# Side-chain replacements in a minibinder against lipoate--protein ligase

The target is lipoate--protein ligase from the Stenosarchaea group.

Target sequence: MKAESSVKVEDGKLVKAKIEYGNSIRDVEIRGDFFLEPPEALKQIQKKIKGLPTDTSQKEIAELLEDVEADFIGFSRESVAEAVTQAVEGGEE

Starting binder sequence: GEVRYLLFEAPVPEYGYTLNVALRLEDGRLVKVYIVPPEERQHEVSRDDPAQPEMTEEELRRFLAGEGEYNFPFAPDEVAREVLRRVLRAAGL

In silico complex, binder last:
């Protein structure tokens, strides 16, 4: 299954998730007009999400992203988790 | 010390889009600037590229003084200078 979502952070930036999934998340691309310091942390974020069970909760995804050392500017670990879970939910069927 | 991020949306009416700018301040001093085009135009700059468009305070000073190129794919350097001057003025810097 392939799906995508967009989450607009209040007083912040747009976060998009494009995912390919089955029983697990096989691939994930996080995009948006946010800022990340350092920028290479984006690959770490995507690596943390790749391989998770597709039904992993938003809260659990956000908690796993706490292991990524970075400044999230204009968005948050929760907004990334929300974009991922919305993409899965919208891609059902 | 204290790290603070200030976020700006800077319209570029001549080209019909808005640049997203973030300022990183350390103890009230500007140390780095980040510039990101709108999400829909980011395919001209790889969204997976860890080298986000950014400048240290010193690089910004040189750029504003006409030294070096910003290498921004969809705006002339003088437009980028005007945007950055507006942002700095709005930030009181």
């Amino acid at each position: 299954m392939k799906a995508e979502s967009s989450v607009k952070v209040e007083d912040g930036k747009l976060v998009k998730a494009k995912i390919e999934y089955g029983n697990s998340i096989r691939d994930v691309e996080i995009r948006g007009d946010f800022f990340l310091e350092p920028p290479e942390a984006l690959k770490q974020i995507q690596k943390k999400i790749k391989g998770l069970p597709t039904d992993t909760s938003q809260k659990e995804i956000a908690e796993l992203l706490e292991d990524v050392e970075a400044d999230f500017i204009g968005f948050s670990r929760e907004s990334v988790a929300e974009a991922v879970t919305q993409a899965v939910e919208g891609g059902e069927e | 010390g204290e790290v603070r991020y200030l976020l700006f949306e800077a319209p570029v009416p001549e080209y019909g889009y808005t640049l997203n700018v973030a300022l990183r301040l350390e103890d009230g001093r500007l140390v780095k600037v980040y510039i990101v085009p709108p999400e829909e135009r980011q395919h001209e700059v790889s969204r997976d590229d860890p080298a986000q468009p950014e400048m240290t305070e010193e690089e910004l000073r040189r750029f504003l003084a006409g030294e070096g190129e910003y290498n921004f794919p969809f705006a002339p350097d003088e437009v980028a200078r005007e945007v950055l001057r507006r942002v700095l003025r709005a930030a009181g810097l």

All structures and outcomes described here are computed, not measured, and come from evaluating the interface of each predicted complex.

## 1. A22I

The replacement A22I, in the binder's second strand, ranks worse than the starting design, which remains the reference. Alanine lies against target F35, whereas the isoleucine variant cannot be placed reliably on the target. The larger, branched side chain may lack room, although there are no dependable contacts to confirm this.

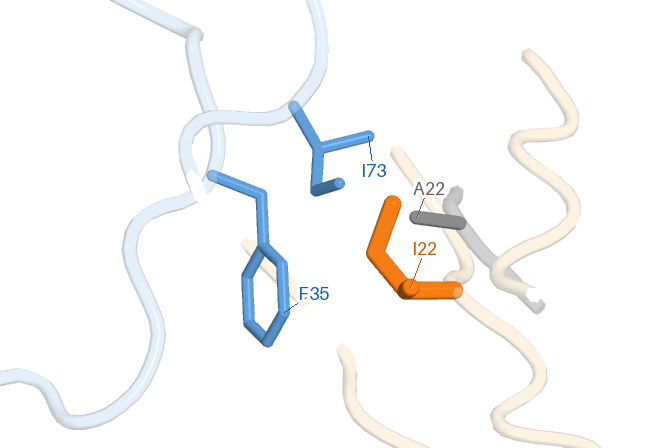
A22I near target F35 and I73, with the old side chain in gray, the new one in orange and target residues in blue. Throughout, dashed lines are the polar contacts of just the one model drawn; the description keeps to bonds found in a majority of the models.

## 2. A22K

Lysine at the same position, A22K, is expected to hurt binding. The model again fails to settle on a trustworthy arrangement. A long, charged side chain is probably a poor substitute for a methyl group beside the nonpolar ring of target F35.

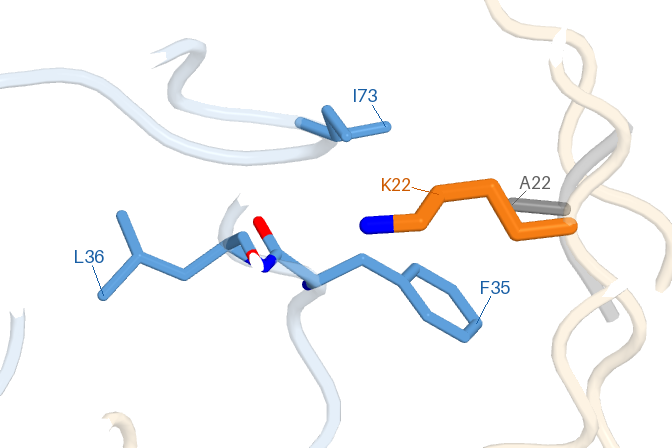
A22K laid onto the reference pose, with target F35, L36 and I73.

## 3. R47I

R47I, in a binder loop, leaves predicted affinity about the same and is not adopted. Arginine only grazes target E29, and isoleucine makes no lasting contact, so this reference seems to have little to lose at the position.

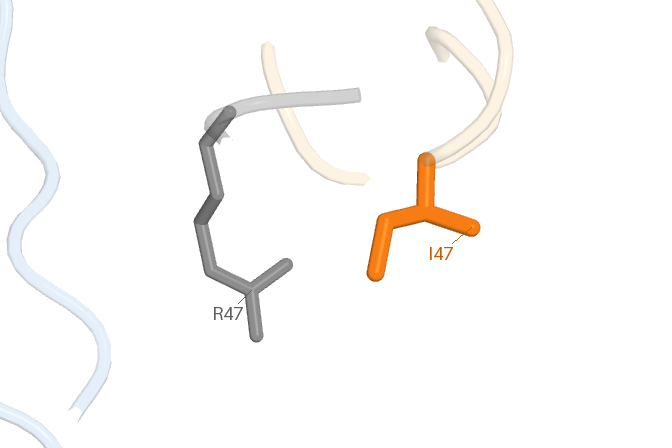
R47I, with the old binder laid onto the new pose and no target residue close enough to draw.

## 4. P50E

Further along the loop, P50E ranks level with the reference, and proline stays. Its marginal contact with target P39 disappears, while glutamate finds no regular partner for its charge, consistent with a neutral exchange.

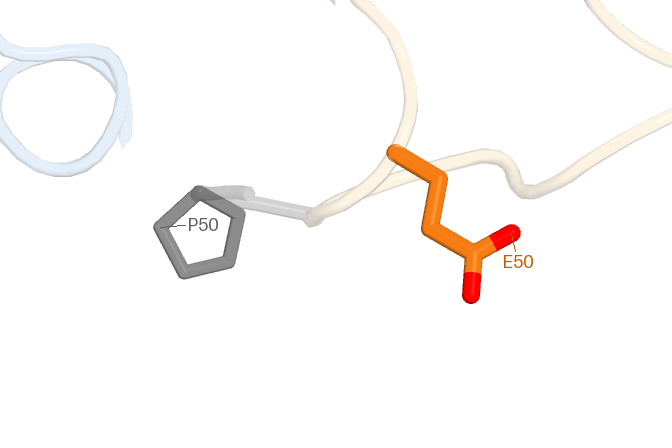
P50E, with the old binder superimposed on the new pose and no target residue within drawing range.

## 5. V36K

V36K, in the binder's third strand, is predicted to boost binding greatly. Valine rests against target D33 and F35. Lysine keeps the F35 contact and hydrogen-bonds to the backbone of target G32 and F34. Binder E39 also gains contact with target G32 and backbone hydrogen bonds to target R31 and D33.

Lysine plausibly suits this site because its hydrocarbon stem can lie along the aromatic ring while its amino group reaches backbone carbonyls, to which valine's side chain cannot bond. This variant becomes the reference.

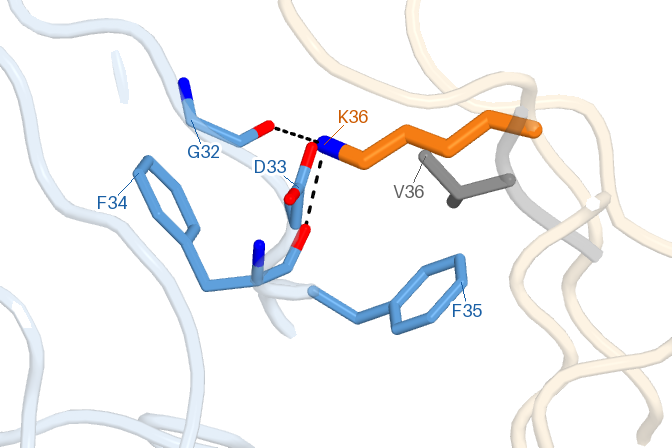
V36K with target G32, D33, F34 and F35.

## 6. Y34F

Predicted affinity decreases with Y34F, also in the third strand. Tyrosine touches target F35, E37 and I73 and hydrogen-bonds to E37. Phenylalanine still meets F35 and E37, but loses the bond and the I73 contact. Since the side chains differ only by a hydroxyl, that group appears valuable, and tyrosine is retained.

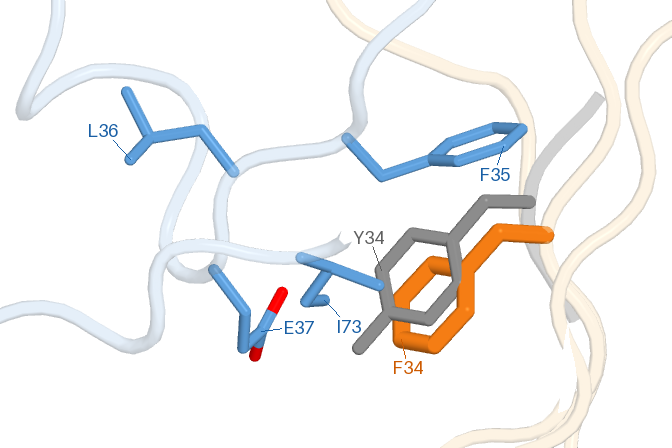
Y34F with target F35, L36, E37 and I73.

## 7. R41L

The loop replacement R41L is expected to enhance affinity. Neither arginine nor leucine engages the target consistently, so the effect seems indirect. Binder R47 now forms a salt bridge with target D27, lies against target E29 and makes a backbone hydrogen bond to target Q46. Binder E39, meanwhile, gives up its salt bridge and backbone hydrogen bond with target R31.

The loop may settle more favorably, though the contacts do not show why leucine would cause this. R41L joins V36K in the reference.

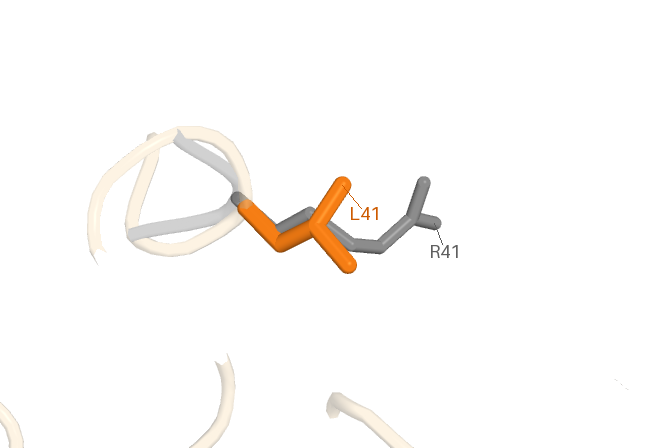
R41L, with no target residue near enough to be shown.

## 8. P53R

With P53R, in the binder's fourth strand, the design ranks better. The position has no persistent contact with the target before or after. Elsewhere, binder N20 gains a hydrogen bond to target D33, binder E39 meets target L14, and binder V45 makes a backbone hydrogen bond to target R31. Contacts from binder L7, Y34 and Q52 to target F35, I73 and L36, respectively, are lost.

Removing proline's constraint on the backbone may let the neighboring loop adjust, but a contribution from arginine itself cannot be excluded. The reference now carries V36K/R41L/P53R.

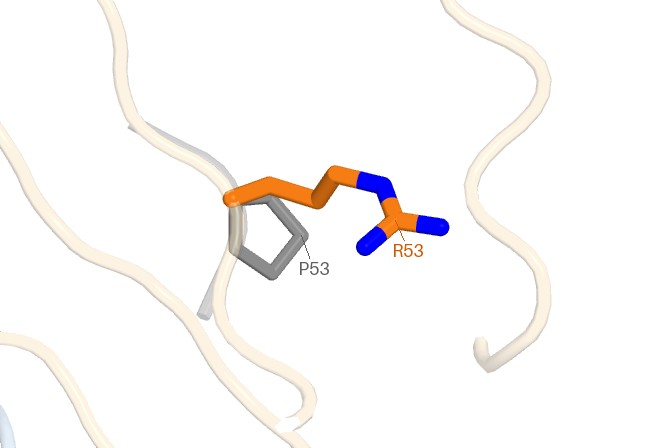
P53R, with no target residue close enough to draw.

## 9. E54Q

The adjacent replacement E54Q is expected to make little difference and is not kept. Glutamate and glutamine both sit against target P39, although binder L7 loses touch with target I73 in the variant. The P39 contact apparently does not require a negative charge.

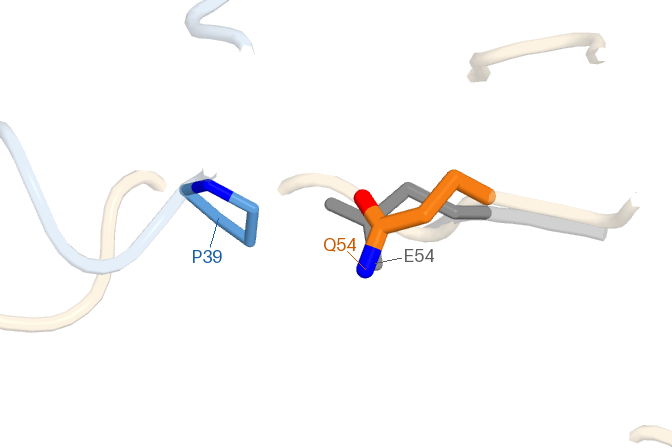
E54Q beside target P39.

## 10. Y34W

Y34W is predicted to diminish binding. Tryptophan preserves tyrosine's contacts with target F35 and E37 and also reaches I73, but it does not hydrogen-bond to E37. Binder E54 leaves target P39 and comes near the like charge of target E37, while binder L7 and K36 lose contact with target I73 and D33, respectively. A larger ring does not seem to compensate for the missing hydroxyl and these shifts.

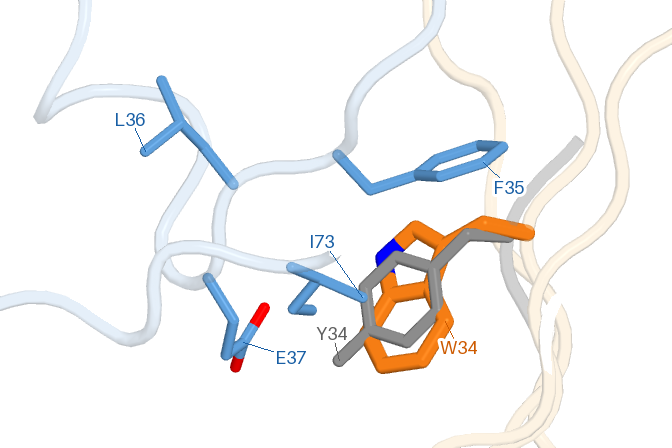
Y34W with target F35, L36, E37 and I73.

## 11. S46V

Predicted affinity is essentially unchanged by the loop replacement S46V, so serine remains. Both residues make a backbone hydrogen bond to target R31. An interaction made through the main chain can plausibly tolerate either side chain.

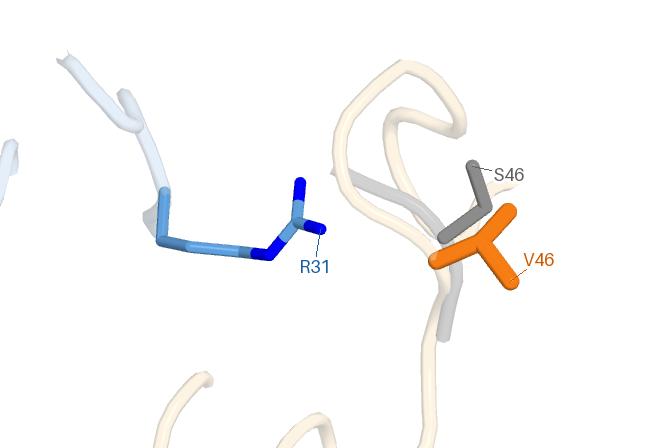
S46V beside target R31.

## 12. A22V

A22V, in the second strand, ranks far worse than the reference. Valine keeps alanine's contact with target F35 and adds one with I73. However, hydrogen bonds from binder N20 to target D33 and from binder R47 to target Q46 disappear, binder Q52 parts from target P39, and binder E54 approaches the negative charge of target E37.

Taken with the isoleucine and lysine variants, this suggests that extra bulk at binder position 22 disturbs the fit of the wider interface, even when it adds contact locally.

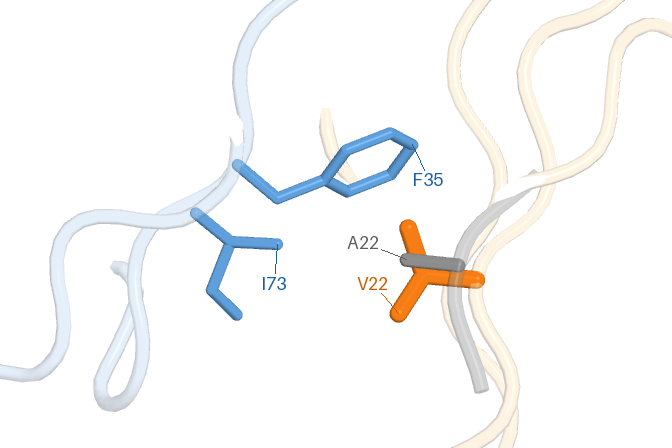
A22V with target F35 and I73.

## 13. R24H

On the same strand, R24H is expected to reduce affinity. Arginine forms a salt bridge with target D71, whereas histidine has no stable partner on the target. Nearby packing shifts in both directions, with binder Y34 taking over from L7 against target I73, for example. The likeliest cause is the lost charge pair, since histidine is shorter and mostly uncharged at neutral pH.

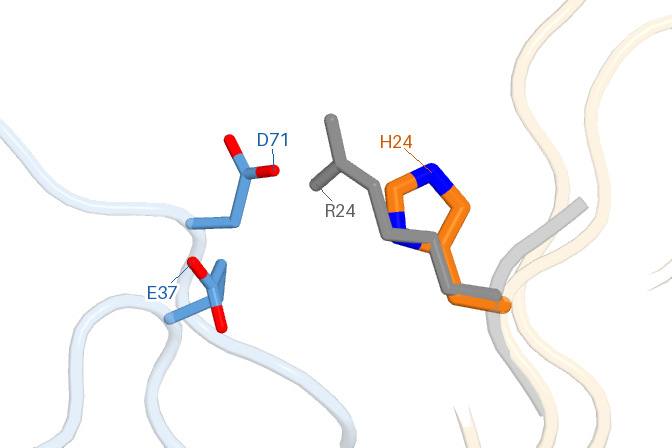
R24H with target E37 and D71.

## 14. E39K

The charge reversal E39K, in the binder's loop, ranks worse. Glutamate lies among target L14, K16, R31 and G32, with a salt bridge to K16 and a backbone hydrogen bond to D33. Lysine retains only the L14 contact, and the bond between binder N20 and target D33 is also lost. The positive charges of target K16 and R31 probably repel lysine from a site that suits an acidic residue.

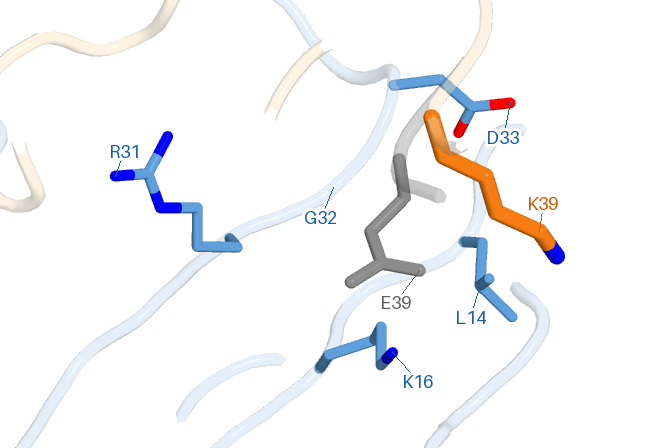
E39K with target L14, K16, R31, G32 and D33.

## 15. Q52R

Predicted affinity decreases sharply with the loop replacement Q52R. Like glutamine, arginine touches target F35 and P39 and hydrogen-bonds to the backbone of L36, and it adds a salt bridge to E37. Yet binder Y34 loses both its hydrogen bond and its packing with target E37, and binder E54 ends up near that same acidic residue.

Binder E39 regains its salt bridge with target R31 but leaves target L14. Arginine seems to compete with binder Y34 for target E37, so the new charge pair may cost more than it provides.

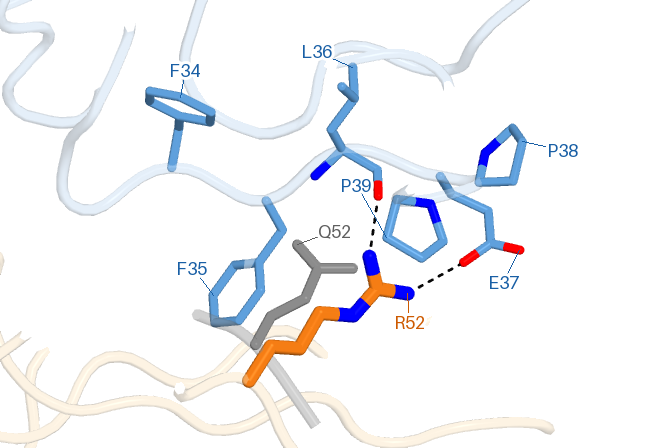
Q52R with target F34, F35, L36, E37, P38 and P39.

## 16. Y34V

Y34V is expected to hurt binding substantially. Valine still meets target F35 but has none of tyrosine's interactions with E37. Binder Y5 also detaches from target D71, and binder N20 loses its hydrogen bond to target K13. New contacts, including a hydrogen bond from binder Q52 to target E37, do not make up the difference.

Every replacement tried at binder position 34 forfeits its hydrogen bond to target E37. The larger penalty here suggests that the aromatic ring matters as well.

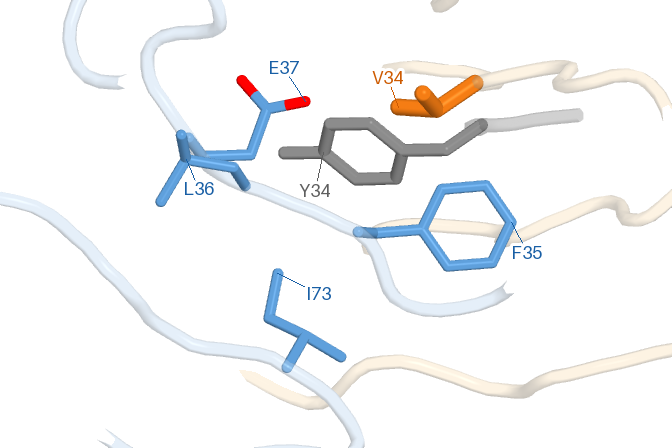
Y34V with target F35, L36, E37 and I73.

## 17. Y5W

In the binder's first strand, Y5W is predicted to diminish binding. Both rings rest on target D71 and I73, but only tyrosine hydrogen-bonds to D71. Binder Q42 gains interactions with target R31, while binder E39 loses target L14. As at binder position 34, tryptophan appears unable to stand in for a well-placed hydroxyl.

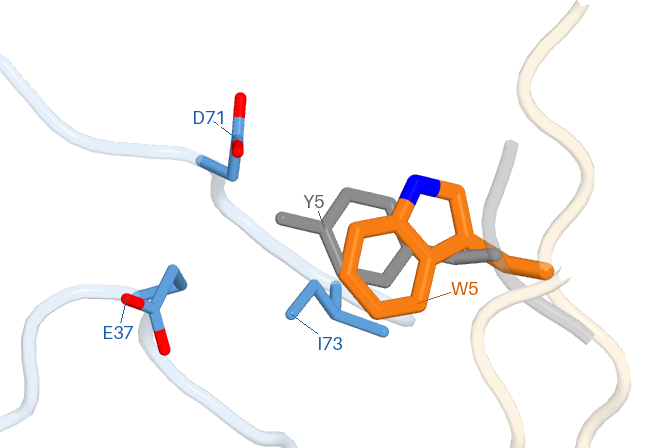
Y5W with target E37, D71 and I73.

## 18. Y5R

The variant Y5R ranks worse, leaving tyrosine in place. Arginine maintains contact with target D71 and I73 and exchanges the hydrogen bond to D71 for a salt bridge. Binder L7 loses contact with target I73 as binder Y34 gains it. Together with Y5W, this suggests that the site prefers a ring and a hydroxyl in combination, which a complementary charge on a flexible chain does not reproduce.

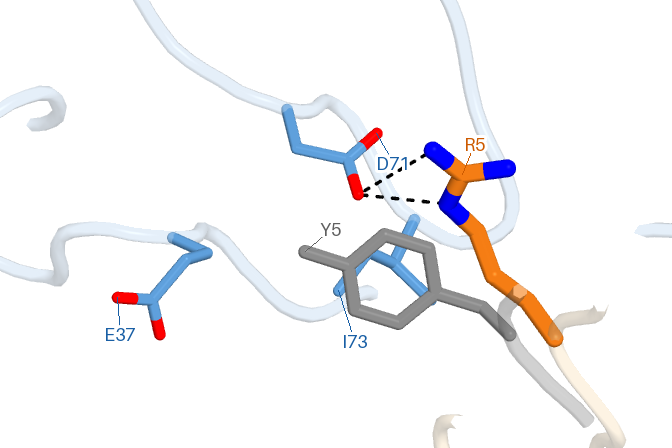
Y5R with target E37, D71 and I73.

## The resulting design and the target's preferences

The best design overall is V36K/R41L/P53R, which ranks far better than the start and has a confidently predicted interface.

Final binder sequence: GEVRYLLFEAPVPEYGYTLNVALRLEDGRLVKVYIKPPEELQHEVSRDDPAQREMTEEELRRFLAGEGEYNFPFAPDEVAREVLRRVLRAAGL

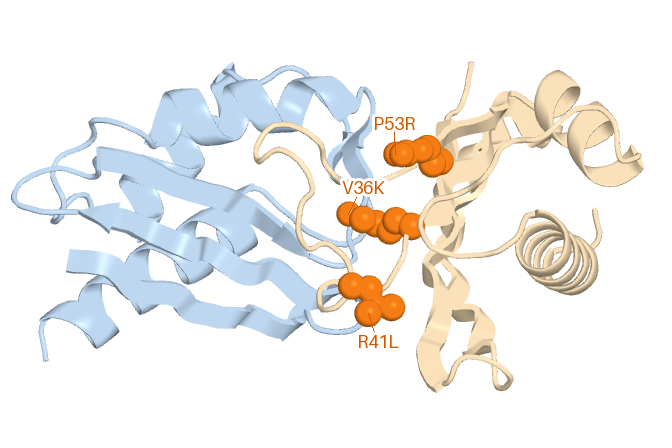
The whole final complex, with the target in pale blue, the binder in pale orange and the V36K/R41L/P53R side chains as orange spheres.

The predictions favor a binder whose strands fit closely over target F35 and I73 and supply polar partners around them. The largest gain comes from lysine at binder position 36, which touches target F35 while bonding to the backbone of target G32 and F34. Binder position 22 does best with a small alanine, and positions 5 and 34 with tyrosines, whose hydroxyls reach target D71 and E37, respectively.

Around this center, the models prefer binder R24 opposite target D71, an acidic binder E39 beside target K16 and R31, and a neutral binder Q52 at the backbone of target L36. Binder E9 and N20 also bond to target K13, and binder K32 to target E37, but these positions remain untested. Binder L41 and R53 are expected to help, apparently indirectly. Binder positions 46, 47, 50 and 54 tolerate the replacements tried, although the tests at 47 and 50 precede their closer engagement with the target.

The predictions argue against adding bulk at binder position 22, replacing tyrosine at 5 or 34, giving up the salt bridge at 24, or placing a positive charge at 39 or 52. On this target, they disfavor a new contact when it comes at the expense of the existing hydrogen bonds to D71 or E37.